# Substitutions in a minibinder against a WXG100 protein

The target is a WXG100 family type VII secretion target from an unclassified Nocardioides.

Target sequence: MNIRIDPARITSGADAIASRAADMAVRRLAIERSVDSLLTGWRGDAAAAFEAQWQEWRADADRVIDGLAASTDALRCARDDLSSGDVSVGETQDRIRGRLG

Starting binder: EEEELKEELKELAKEVLDLIDDKIEETKKQLASASSSSSSSSVTSIIVSKLKKLEFLKELLEVLMAAVSLTSDEVLLKKQKKNIKIIKKMAKKN

Folding the sequences together gives this model.
């Protein structure tokens, strides 16, 4: 069986996900600015409850974004290991591609 | 088996997507009701903030599932399962 591992597809996919994760981090900051604007001058128990829920939401969002970034780094590290066979030379090392499948 | 774990993740993601979509629909109804009544602009802004957070969670879940599709590494897949569960918690609290 010809197992074809396509490092270019993994590279392209991991880069696309990393780009989307960066966009999500920017959007989280935009949401934070919107929430900060809402809280400006707002006082009382309802405002305190809203802020507490927002802080929890923000912390959880950052955990997921950081976890996603770590996952894309792991995919990139696997890509870099494949690229390390670059003298690839290919002929003697090509069976490595089959191993990944 | 990693194929079984991927299927488990797809089922969990669908459950969480359905939850988020239901919440988005509820929030849109709240916004429409607030816009047609004498609600203040600050009430409307709170509802819009809730909608922005839910739409963020939907996109984040979609990005997580794109990452799931790129790997068969059981450790990475289990990390994504943890992240999807965090998103579920966030959606329920929103």
């Amino acid at each position: 069986m010809n197992i074809r591992i396509d490092p270019a597809r993994i590279t392209s996919g991991a880069d696309a996900i990393a780009s989307r994760a960066a966009d999500m981090a920017v959007r989280r900051l935009a949401i934070e600015r919107s929430v900060d604007s809402l809280l400006t001058g707002w006082r009382g128990d309802a405002a305190a409850a809203f802020e507490a829920q927002w802080q929890e939401w923000r912390a959880d969002a950052d955990r997921v974004i950081d976890g996603l970034a770590a996952s894309t780094d792991a995919l990139r590290c696997a890509r870099d290991d494949l690229s390390s066979g670059d003298v690839s030379v290919g002929e003697t090392q090509d069976r490595i591609r089959g191993r990944l499948g | 088996e990693e194929e079984e774990l991927k299927e488990e993740l797809k089922e969990l993601a669908k459950e969480v997507l359905d939850l988020i979509d239901d919440k988005i629909e509820e929030t849109k109804k709240q916004l429409a009701s607030a816009s047609s009544s004498s609600s203040s602009s600050s009430v409307t802004s709170i509802i819009v903030s809730k909608l922005k957070k839910l739409e963020f969670l939907k996109e984040l879940l979609e990005v997580l599932m794109a990452a799931v599709s790129l790997t068969s590494d059981e450790v990475l897949l289990k990390k994504q399962k943890k992240n999807i569960k965090i998103i579920k918690k966030m959606a329920k609290k929103n």

All structures and outcomes here are computed predictions, and none comes from an experiment.

## 1. Glu59Pro + Leu70Gln

In the starting binder, Glu59 rests on target Met24, and Leu70 on target Gly13, Ile17 and Leu75. The variant is far inferior by the score. Pro59 meets target Ile31 instead, while Gln70 only grazes Ile17, Arg20 and Leu68, suggesting a shifted pose. A mid-helix proline and a polar amide on a nonpolar patch could both contribute.

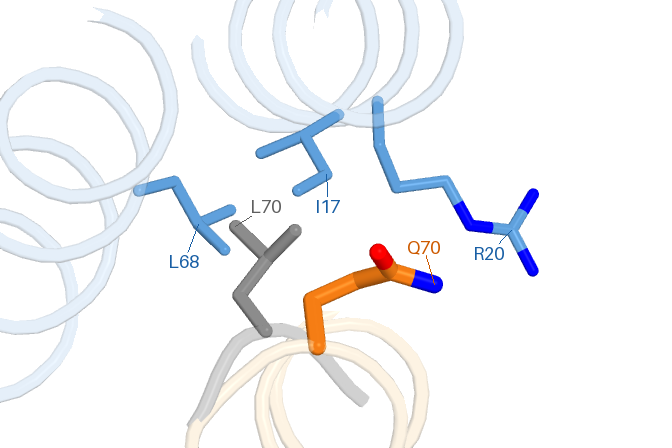
Leu70Gln near target Ile17, Arg20 and Leu68, with the old binder overlaid on the new pose (old side chain gray, new orange, target blue). Only one of the repeated predictions is pictured each time, with dashes for its possible hydrogen bonds; the discussion ignores those that don't recur across predictions.

## 2. Ser45Pro + Glu59Asp

Binder Ser45 brushes target Leu38, and Glu59 contacts target Met24. The score is essentially unchanged, so the starting design stays. Pro45 packs against Leu38, while Asp59 keeps Met24 and forms a salt bridge with target Arg27. Proline may be tolerated here because it lies near the start of its helix.

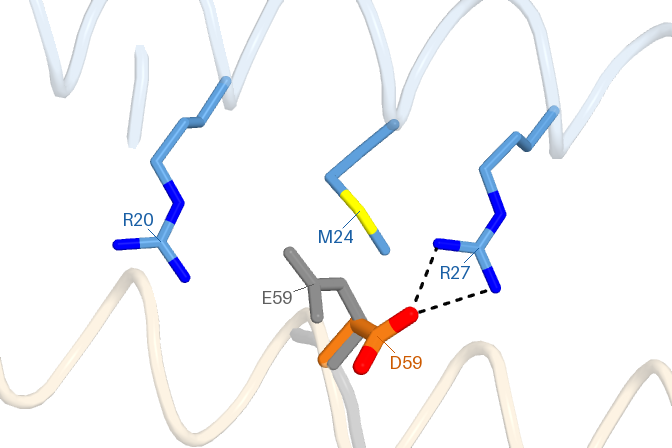
Glu59Asp with target Arg20, Met24 and Arg27.

## 3. Lys53Trp + Leu60His

Binder Lys53 lies against target Trp54 and Trp57, and Leu60 against target Met24 and Val64. The calculation strongly disfavors the pair. Trp53 contacts Trp57 and Ala61 of the target. His60 adds target Leu68 and a hydrogen bond to the Val64 backbone, but binder residues 64, 67 and 70 lose contacts. A bulky indole, or a polar ring in nonpolar surroundings, may unseat the helix.

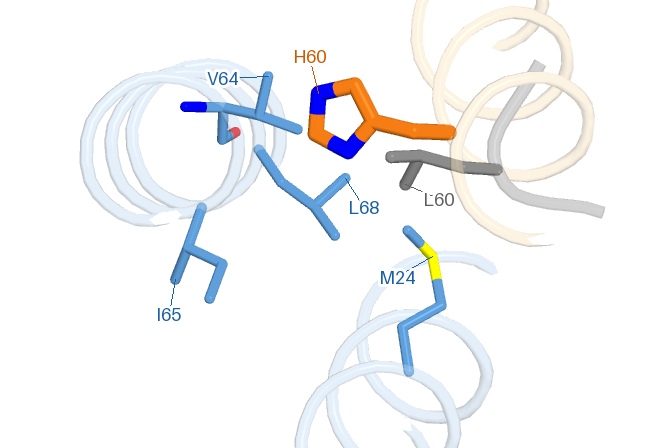
Leu60His with target Met24, Val64, Ile65 and Leu68.

## 4. Lys52Met + Leu57Arg

Binder Lys52 lightly touches target Ile31 and Ser34, while Leu57 packs against target Trp57. The result is inferior by the score. Met52 settles on Ile31, but Arg57 hardly reaches Trp57, and target Ile17 trades binder Ala67 and Leu70 for Val63. Weaker nonpolar cover of the tryptophan is a plausible cause.

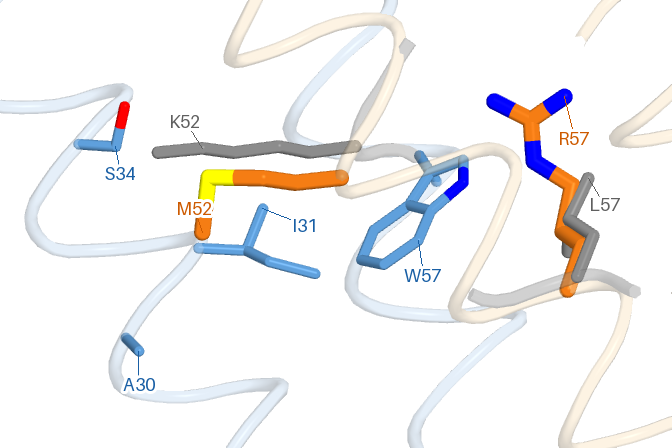
Lys52Met + Leu57Arg with target Ala30, Ile31, Ser34 and Trp57.

## 5. Ile46Trp + Leu57Phe

Binder Ile46 sits on target Leu38 and Trp42, and Leu57 on target Trp57. This variant is strongly disfavored. Trp46 leaves both partners for target Phe50, Phe57 stays on Trp57, and binder Ala67 loses target Ile17. Both new residues are hydrophobic, so the difficulty is probably size or shape.

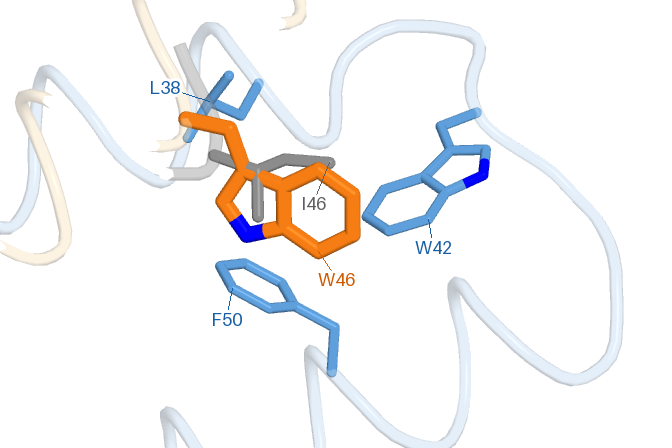
Ile46Trp with target Leu38, Trp42 and Phe50.

## 6. Asn83Tyr + Met90Arg

On the binder's third helix, Asn83 contacts target Val64, and Met90 contacts target Trp57, Asp60 and Ala61. The calculation favors the variant, which becomes the best design so far. Tyr83 covers both Val64 and Gly67, where the absence of a side chain likely leaves room for a ring. Arg90 retains Trp57 and forms salt bridges with target Glu56 and Asp60. Either substitution could supply the gain, which comes despite lost contacts at binder residues 64, 67 and 70.

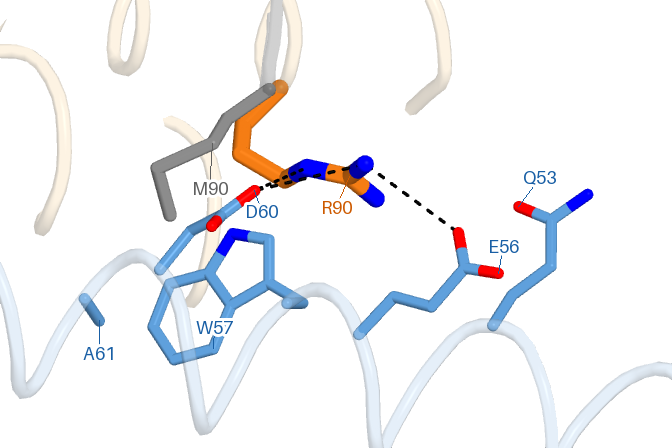
Met90Arg with target Gln53, Glu56, Trp57, Asp60 and Ala61.

## 7. Ser49Ile + Leu76Glu

Binder Ser49 only skims target Val35, Leu38 and Phe50, while Leu76 contacts target Ser71 and Ala74. The pair is superior by the score and is carried forward with Tyr83 and Arg90. Ile49 packs against Ser34, Val35, Leu38 and Phe50, and binder Ile46 also gains Phe50. Glu76 keeps only Ala74. Filling a hydrophobic site that serine left open is the likelier explanation, although the substitutions are not tested separately.

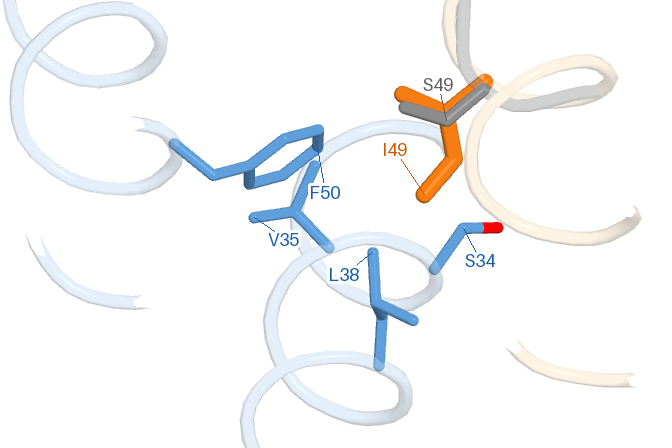
Ser49Ile with target Ser34, Val35, Leu38 and Phe50.

## 8. Glu62Thr + Ser69Ala

Binder Glu62 and Ser69 make glancing contact with target Arg20 and Ile5, respectively. The variant is level with the best design so far and is not kept. Thr62 still grazes Arg20, and Ala69 has no consistent partner. Both positions appear peripheral.

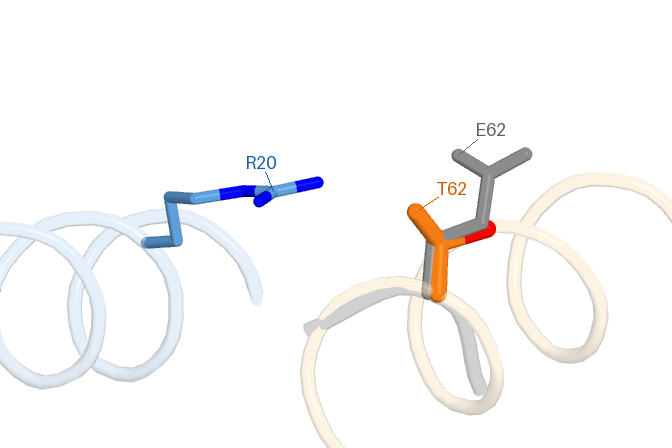
Glu62Thr beside target Arg20.

## 9. Val63Ile + Arg90Met

Binder Val63 contacts target Ile17, Arg20 and Leu68, while Arg90 lies on target Trp57 and pairs with Glu56 and Asp60. The calculation is indifferent, and Val63 and Arg90 remain. Ile63 adds target Met24. Met90 gives up both salt bridges but regains target Ala61, and binder Lys93 pairs with Glu56. Arginine thus seems dispensable, hinting that Tyr83 matters more in trial 6, though Ile63 or Lys93 could be compensating.

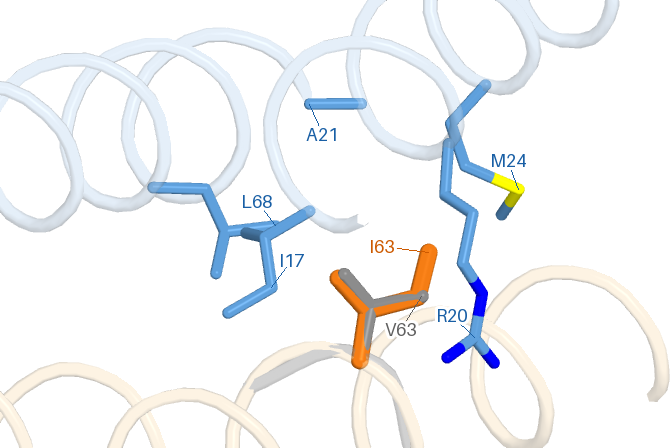
Val63Ile with target Ile17, Arg20, Ala21, Met24 and Leu68.

## 10. Lys52Asp + Lys53Met

Binder Lys52 now rests on target Ile31 and hydrogen-bonds to Ser34, and Lys53 lies along target Trp57. The score barely moves, and both lysines stay. Asp52 keeps Ile31 without the hydrogen bond, Met53 contacts target Trp54 and Trp57, and binder Ile46 and Ile49 lose target Phe50. Neither positive charge appears essential, and a slender chain may be what position 53 needs.

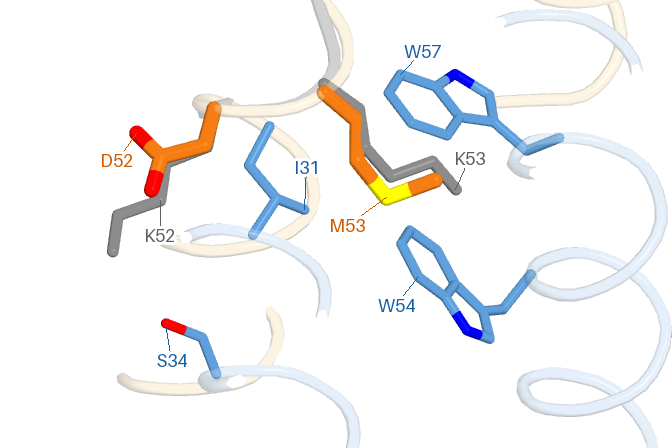
Lys52Asp + Lys53Met with target Ile31, Ser34, Trp54 and Trp57.

## 11. Glu59Asp + Val63Asp

Binder Glu59 contacts target Met24 and forms a salt bridge with Arg20, while Val63 touches target Ile17, Arg20 and Leu68. The outcome is neutral, and neither substitution is adopted. Asp59 pairs with target Arg27, and Asp63 takes over the bridge to Arg20 while losing Ile17. The extra charge pairing may offset the lost nonpolar contact.

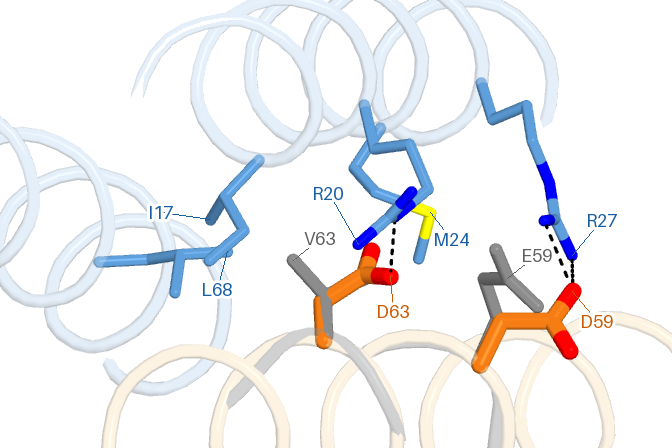
Glu59Asp + Val63Asp with target Ile17, Arg20, Met24, Arg27 and Leu68.

## 12. Ala67Arg + Ile87Val

Binder Ala67 is in slight contact with target Ile17 and Ser71, and Ile87 packs against target Val64. The calculation disfavors this variant. Arg67 lies against Ile17, Leu68 and Ser71 and hydrogen-bonds to the serine's side chain and backbone. Val87 has no steady partner, and binder Val63 and Glu76 lose target Ile17 and Ala74, respectively. The cost of burying arginine, or the shorter reach of valine, may outweigh the new bonds.

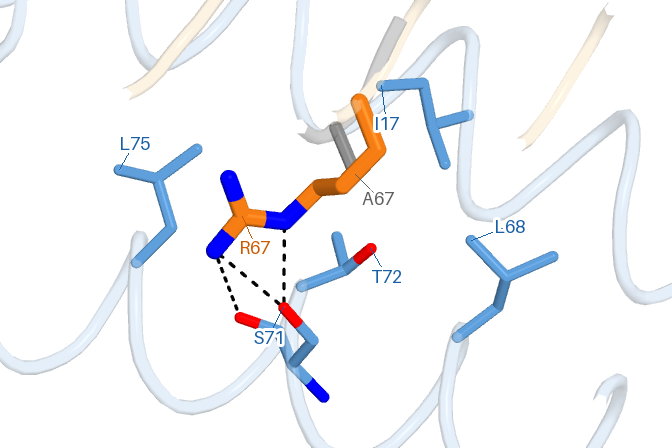
Ala67Arg with target Ile17, Leu68, Ser71, Thr72 and Leu75.

## 13. Phe56Lys + Leu57Thr

Binder Phe56 is surrounded by target Met24, Arg27, Arg28, Ile31, Trp57 and Ile65, and Leu57 adjoins target Trp57. The pair is far inferior by the score. No reliable pose emerges, so new contacts cannot be assigned. The substitutions probably strip the interface of its hydrophobic center, and lysine would also bring positive charge near two target arginines.

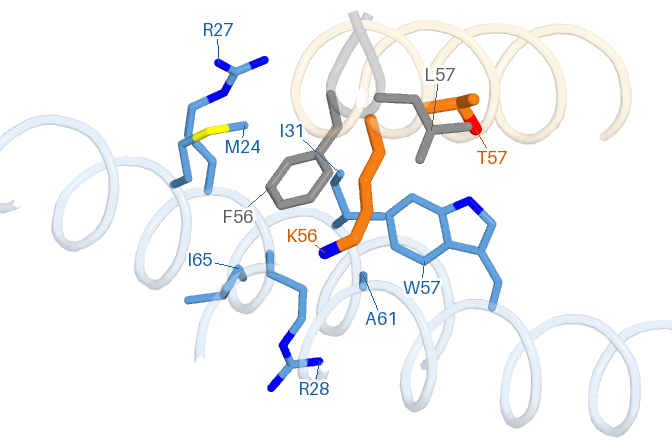
Phe56Lys + Leu57Thr overlaid on the earlier design's pose, with target Met24, Arg27, Arg28, Ile31, Trp57, Ala61 and Ile65.

## 14. Glu59Leu + Ser69Phe

Binder Glu59 pairs with target Arg20 and rests on Met24, while Ser69 brushes target Ile5. The variant scores about the same and is set aside. Leu59 packs against Met24 and Arg27, and Phe69 finds no lasting contact. Nonpolar packing seems able to replace the salt bridge at position 59.

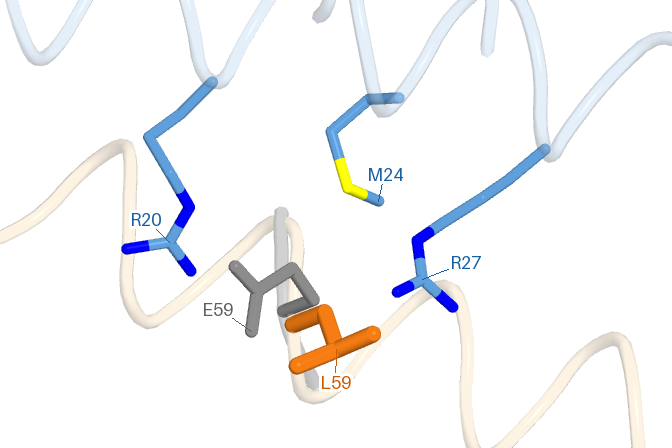
Glu59Leu with target Arg20, Met24 and Arg27.

## 15. Glu55Phe + Leu64Val

Binder Glu55 grazes target Arg27, and binder Leu64 contacts target Leu68. The calculation shows no clear preference, leaving the best design so far in place. Phe55 remains marginal, and the new valine still reaches Leu68, suggesting that a smaller aliphatic residue suffices. Binder Ile87 loses target Val64 without evident cost, so the same loss alone may not explain trial 12.

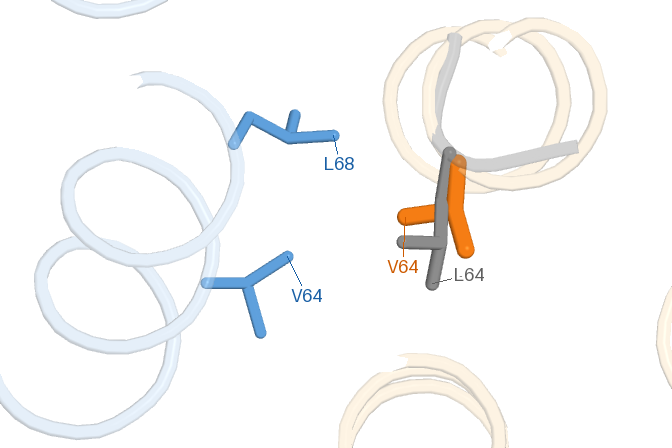
Binder Leu64Val with target Val64 and Leu68.

## 16. Ala66Tyr + Ile86Met

Binder Ala66 touches target Ile17, and Ile86 lies on target Asp60, Arg63 and Val64. The score is comparable, and the pair is not retained. Tyr66 extends to target Gly13, while Met86 loses Asp60. Both sites may be open enough to accept different shapes, or a small gain and loss may cancel.

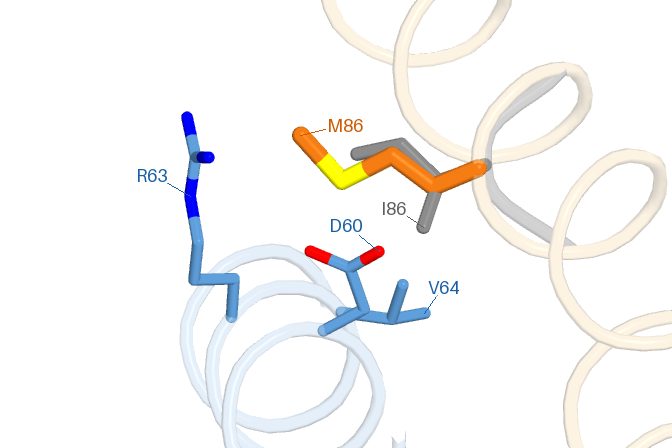
Ile86Met with target Asp60, Arg63 and Val64.

## What the predictions favor

The best design overall comes from trial 7 and carries Ser49Ile + Leu76Glu + Asn83Tyr + Met90Arg. It is far superior to the start by the score, and its predicted interface is confident.

Final binder: EEEELKEELKELAKEVLDLIDDKIEETKKQLASASSSSSSSSVTSIIVIKLKKLEFLKELLEVLMAAVSLTSDEVELKKQKKYIKIIKKRAKKN

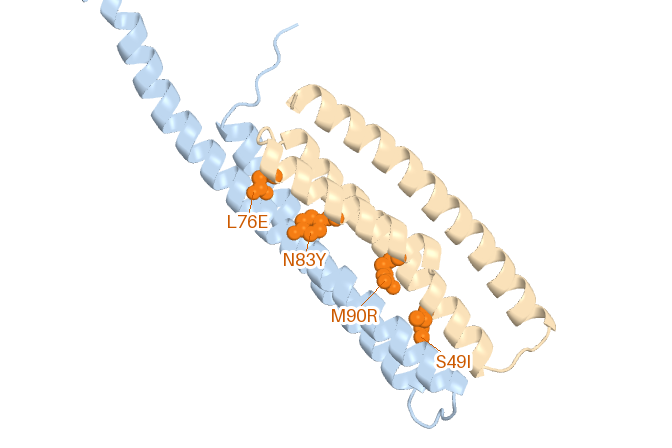
The final complex, with the target pale blue, the binder pale orange and side chains that differ from the start as orange spheres.

Because substitutions come in pairs, preferences at single positions are inferences. The predictions favor a hydrophobic stripe along the binder's second helix. Phe56 sits at its center between target Met24, Ile31 and Trp57, with Leu57 also on Trp57 and Leu60 on Met24 and Val64. At one end, branched aliphatic residues at binder positions 46 and 49 cover target Leu38 and Phe50. At the other, Leu70 meets target Gly13 and Leu75.

On the binder's third helix, the calculation favors tyrosine at 83, over target Val64 and Gly67, together with a long side chain at 90 against target Trp57. Arginine there also pairs with target Glu56 and Asp60, though methionine appears adequate. Binder positions 59 and 63, near target Arg20, accept acidic or aliphatic residues, while 55, 62 and 69 seem to contribute little.

The features to avoid, each seen in a disfavored pair, are proline at binder position 59, tryptophan at 46 or 53, arginine at 67, and polar or charged residues at 56, 57, 60 or 70. Even phenylalanine at 57 is suspect. Added salt bridges and hydrogen bonds do not reliably improve the prediction, and close nonpolar fit appears to matter more.